# Designing a minibinder against a bacterial PIN domain nuclease

Our target is a bacterial PIN domain nuclease: MKLRHLLDTVIFVDHLNGIALATAWLGSVPDGQAAISAVTRAEVLVGTDEGDRPSVLSLLGKYPCLPVTVEVADRAAGMRQRHGWKLPGAFQAALAEEHGLRLVTRNTKDFSPEKHAFVLVPYKL

We start from this 66-residue minibinder: SLRDRIRKELLKALQGDEDEELVVDDDLLDRLADFFLFWAKKNGPNPKQKDKFFKAAKQVVKEANQ

Every structure and outcome here is a computed prediction, not a measurement.

## Where the binder meets target residues 16 to 30

We begin with Ala56→Leu/Gln59→Glu, which is predicted to hinder binding severely. In the binder's third helix, Ala56 sits against target Ala20 and Leu21, while Gln59 grazes Leu21. The variant cannot be placed reliably on the target. Leucine may be too bulky here, but we cannot separate that from the new charge.

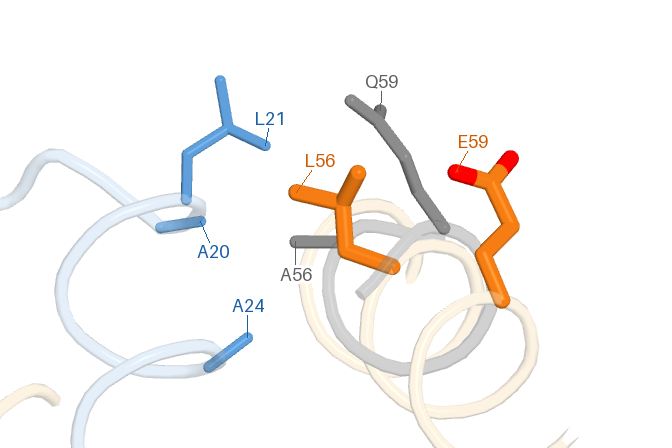
Ala56→Leu/Gln59→Glu beside target Ala20, Leu21 and Ala24, with old side chains gray, new ones orange and target residues blue. In every panel, a dashed line is a polar contact in that particular model; a bond that most other predictions lack is treated as absent in the text.

Next we check Arg31→Pro in silico, and it looks like a major downgrade. Arg31, in the binder's second helix, hydrogen-bonds to the target backbone at Gly27, Ser28 and Val29. Proline cannot donate those bonds and tends to break helices, either of which could explain why no convincing complex emerges.

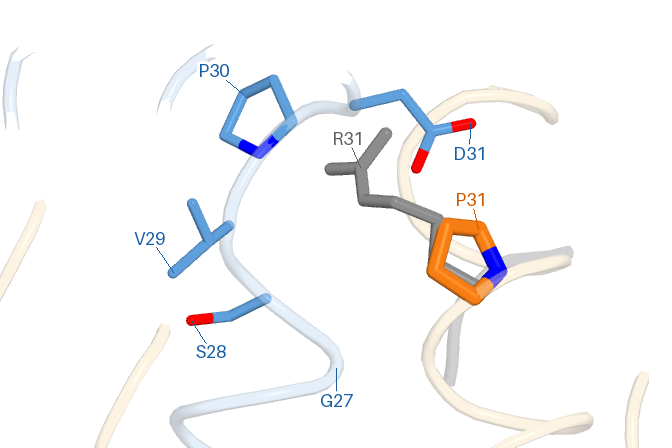
Arg31→Pro beside target Gly27 through Asp31.

Now we change the binder by Arg31→Pro/Lys42→Leu/Ala57→Phe, and what follows is a large predicted impairment. Originally, binder Lys42 touches target Leu16 and forms a salt bridge with target Asp52, while binder Ala57 brushes target Ala24. Again no dependable arrangement appears. Proline alone does that much, so we learn little about its companions.

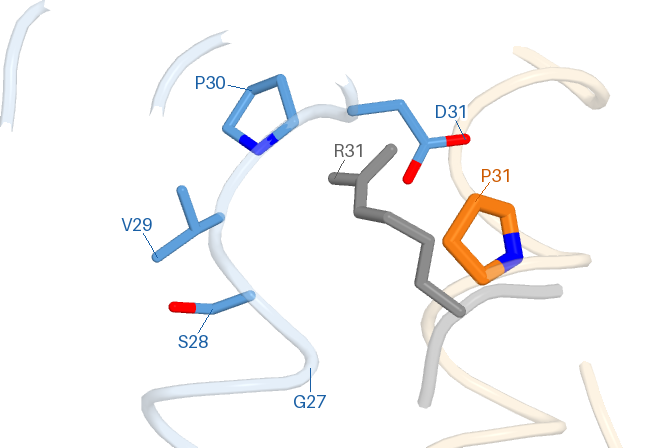
Arg31→Pro near target Gly27 through Asp31, with the variant laid onto the earlier design's pose.

## Around the target's Gly18 loop

For this binder, Trp39→Tyr helps predicted binding. The second-helix tryptophan lies against target Gly18, Ala20 and Thr23 and hydrogen-bonds to the Gly18 backbone. Tyrosine keeps those neighbours without the bond, so perhaps the smaller ring simply fits better. This variant becomes our incumbent, the design we build on.

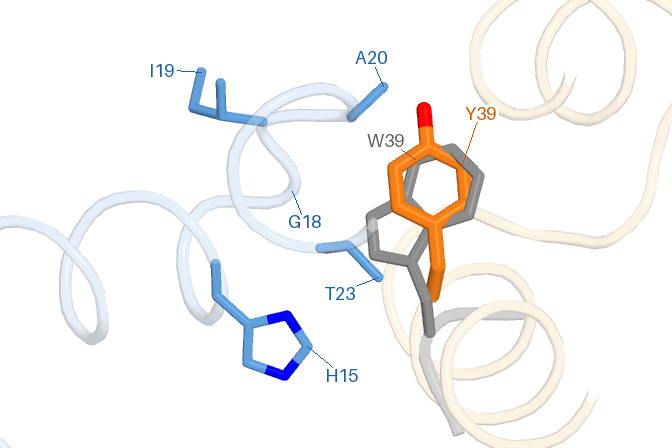
Trp39→Tyr among target His15, Gly18, Ile19, Ala20 and Thr23.

Modelled on that background, Asn43→Met looks like a downgrade. The second-helix asparagine hardly reaches target Gly18, whereas methionine settles against it. The closer contact does not explain the loss.

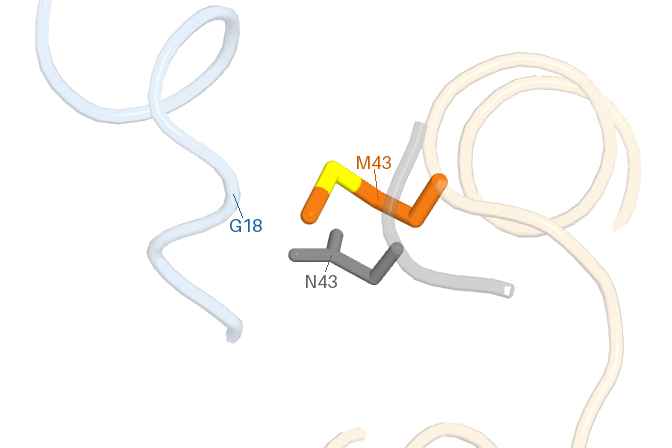
Asn43→Met beside target Gly18.

With Asn43→Glu/Ala57→Asn, what follows for predicted binding is severe impairment. The original residues only skim target Gly18 and Ala24, respectively, and the variant finds no trustworthy position. A charge near the loop backbone, or a polar group near the target alanine, could be costly. We cannot tell which matters.

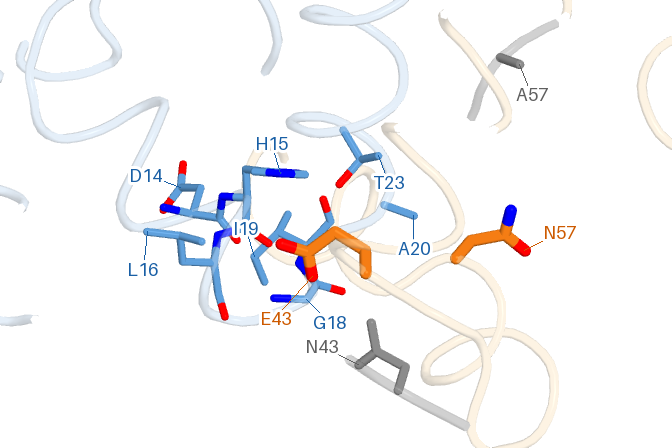
Asn43→Glu/Ala57→Asn laid onto the earlier design's pose, with target residues including His15, Gly18, Ala20 and Thr23.

## Along the binder's second helix

Phe35→Thr is expected to hinder binding greatly. The phenylalanine spans target His15, Thr23, Leu26, Gly27, Leu59 and Lys62, while threonine reaches only Thr23 and Gly27. Binder Arg31 also loses its hydrogen bonds to target Gly27 and Val29, and new contacts from binder Leu32 and Gln59 do not compensate. Lost coverage may contribute, as may threonine's branched side chain, which suits helices poorly.

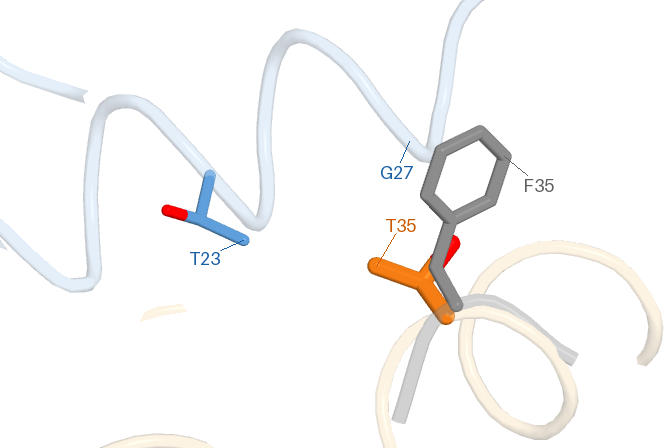
Phe35→Thr beside target Thr23 and Gly27, with the old binder laid onto the new pose.

We check Lys42→Met computationally, and it looks like a step down. Methionine still touches target Asp52 but cannot form lysine's salt bridge, a plausible cost when it faces that acidic residue.

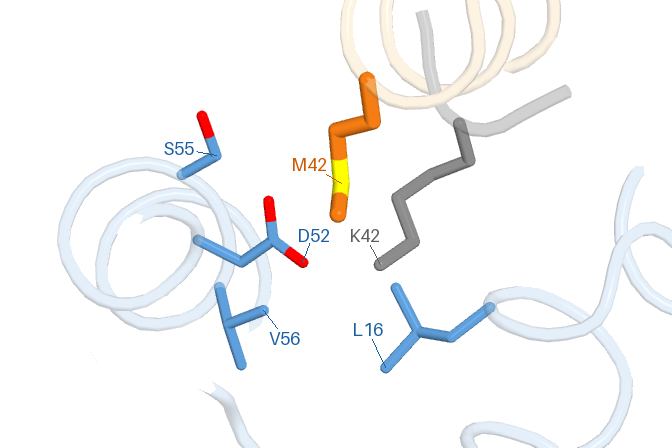
Lys42→Met near target Leu16, Asp52, Ser55 and Val56, with the old binder laid onto the new pose.

We then make Leu28→Phe, and the computed result is a large impairment. Both side chains rest on target Ser28, so the contacts offer no explanation. A rigid ring may be harder to accommodate there.

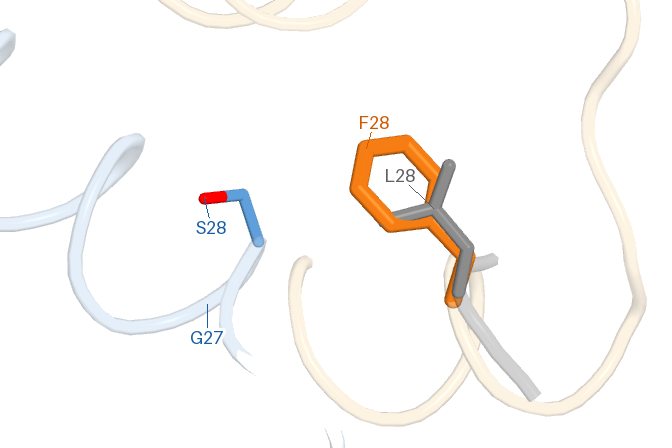
Leu28→Phe beside target Gly27 and Ser28.

For this binder, Phe38→Asp/Asn43→Gln hinders modelled binding. Phe38 covers target His15 and Leu16, but aspartate only grazes His15. Glutamine, like asparagine, stays at the edge of target Gly18. We might suspect the charge replacing a nonpolar contact, although neither replacement is tested alone.

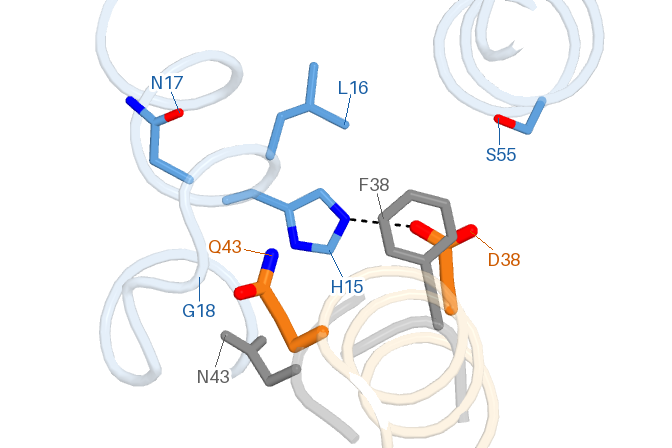
Phe38→Asp/Asn43→Gln with target His15 through Gly18 and Ser55.

In silico, Phe35→Ala/Lys42→Met/Glu63→Asn looks like an upgrade. Of the ring's broad footprint, Ala35 retains only target Thr23. Met42 gives up the salt bridge and lies against target Leu16, while position 63, in the third helix, loses a faint contact with target Pro122. Binder Arg31 and Leu32 also stop pressing on target Gly27, and binder Phe38 leaves Leu16.

Remember that Lys42→Met alone fares worse. Here methionine has a nonpolar partner, and alanine, unlike threonine, favours a helix, so the helix may seat differently. That is an inference, and the credit belongs to the combination. All three replacements enter the incumbent.

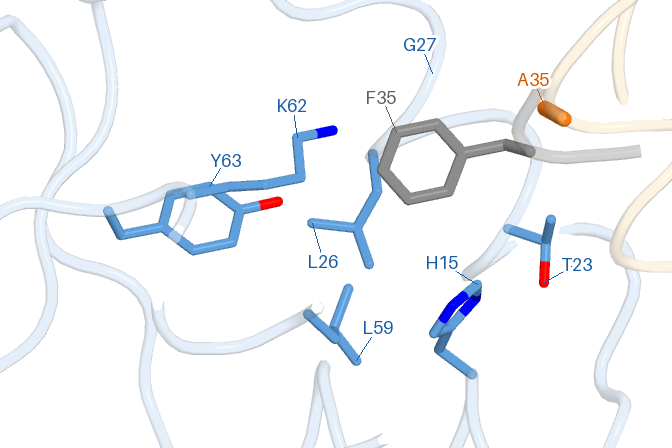
Phe35→Ala among target His15, Thr23, Leu26, Gly27, Leu59, Lys62 and Tyr63.

We change this incumbent by Phe38→Val/Pro45→Ala, and predicted binding is enhanced. Valine only brushes target His15, where phenylalanine rested, and binder Met42 now reaches that histidine. Binder Arg31 leans onto target Ser28 but loses its bonds to Gly27 and Val29, and binder Ala35 leaves target Thr23. Position 45, in a binder loop, has no lasting target contact either way.

Valine may make room for methionine, or removing proline may relax the loop. We carry both replacements forward.

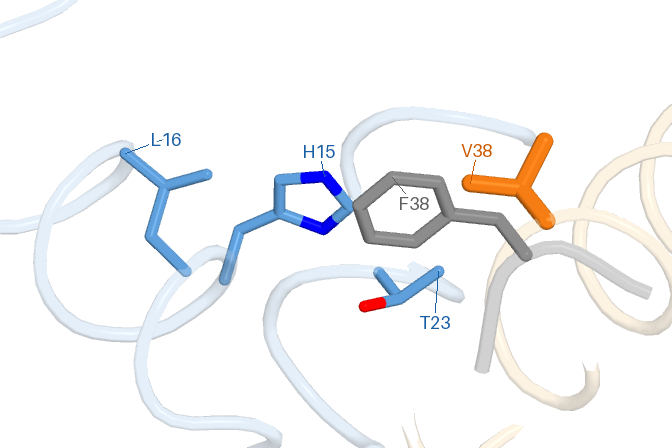
Phe38→Val beside target His15, Leu16 and Thr23.

## The binder's outer positions and its contact face

Asn43→Met/Lys48→Ala is predicted to be binding-neutral. Methionine again closes in on target Gly18 with no evident benefit, and position 48, in the third helix, has no stable target partner before or after. We keep the incumbent.

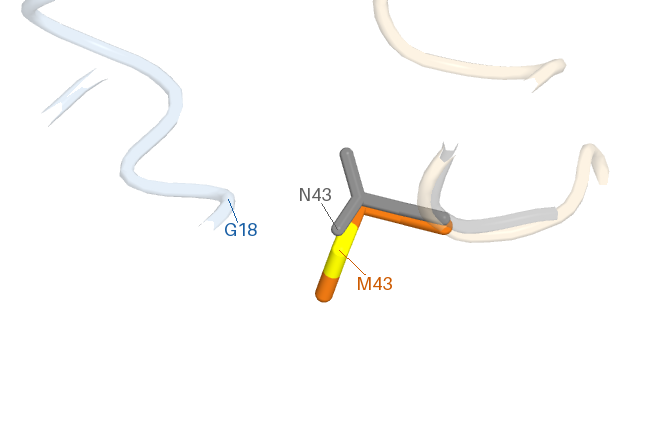
Asn43→Met next to target Gly18.

When we model Gln15→Asn/Gly16→Ser/Val23→Glu, it looks like a wash. These positions lie in the binder's first helix and the following loop. Neither old nor new residues consistently engage the target, which probably explains the indifference, and we adopt none.

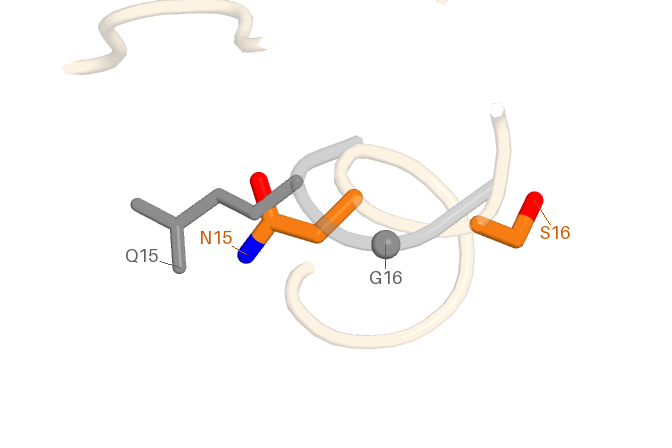
Gln15→Asn/Gly16→Ser, with no target residue close enough to draw.

We make Tyr39→His/Val60→Glu, and a sharp impairment follows in the prediction. Binder Tyr39 lies on target Ala20 and Thr23, and Val60, in the binder's third helix, nestles against target Ala24 and Trp25. The variant yields no reliable complex. A more polar ring and a charge probably suit this largely nonpolar surface poorly, though either could dominate.

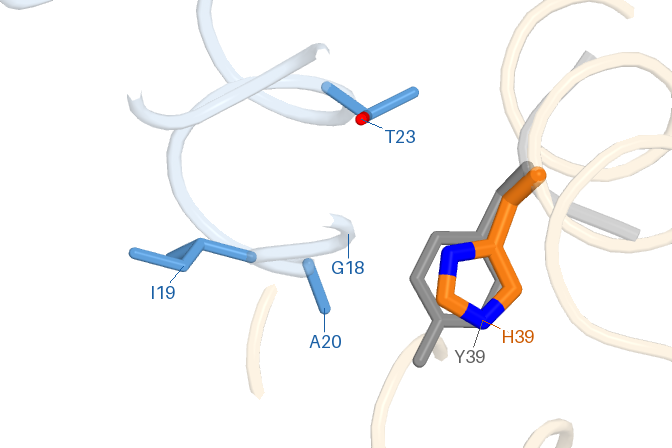
Tyr39→His near target Gly18, Ile19, Ala20 and Thr23, with the variant laid onto the earlier design's pose.

For this binder, Glu21→Lys/Asp27→Ser/Asp30→Asn leaves expected binding about the same. Position 21 is in a loop, the others are in the second helix, and none holds a target contact before or after. Even this sizeable shift in charge seems to matter little, and the incumbent stays.

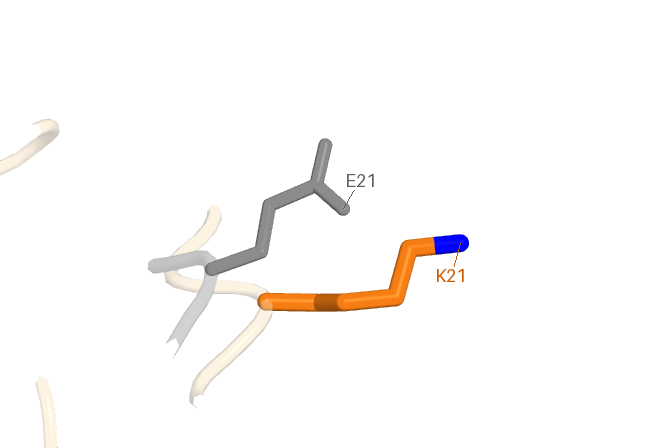
Glu21→Lys, with no target residue close enough to draw.

## The interface as a whole

Our best design carries Phe35→Ala/Phe38→Val/Trp39→Tyr/Lys42→Met/Pro45→Ala/Glu63→Asn. It is predicted to bind far better than the starting design, with a confidently modelled interface.

Here is its sequence: SLRDRIRKELLKALQGDEDEELVVDDDLLDRLADAFLVYAKMNGANPKQKDKFFKAAKQVVKNANQ

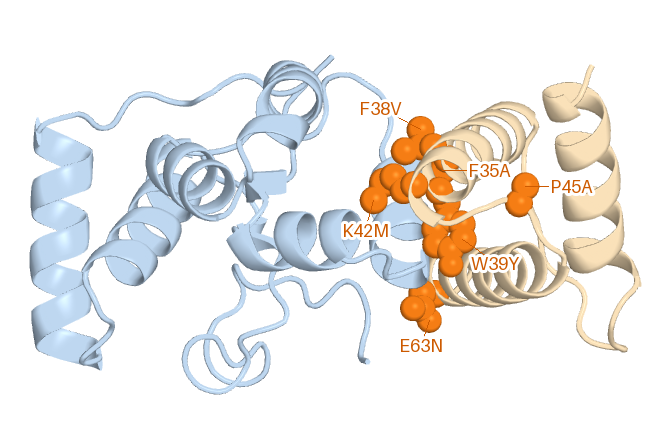
The final complex, with the target pale blue, the binder pale orange and side chains that differ from the start as orange spheres.

So what does this target want? The predictions favour a mostly nonpolar face laid along its helix from Ala20 to Ser28. From the binder's third helix, Phe53 covers target Thr23 and Ala24, small Ala56 meets Ala20 and Leu21, Gln59 adjoins Leu21, and Val60 meets Ala24 and Trp25. From the second helix, Leu28 rests on target Ser28, Arg31 on Ser28 and Pro30, and Leu32 on Ala24. Binder Leu32 and Phe53 are never varied, so their importance is inferred from contacts alone.

At binder position 39, facing target Ala20 and Thr23, the predictions prefer tyrosine to tryptophan, the only gain traced to a single replacement. They also favour a flexible, nonpolar Met42 against target His15 and Leu16, alongside smaller residues at binder positions 35 and 38, but only in the combinations we have seen.

They argue against phenylalanine at binder position 28, proline at 31 and threonine at 35, and show no gain from enlarging position 43. More tentatively, because these replacements come in pairs, they discourage extra bulk at 56 and acidic side chains on the contact face, such as at 38 or 60.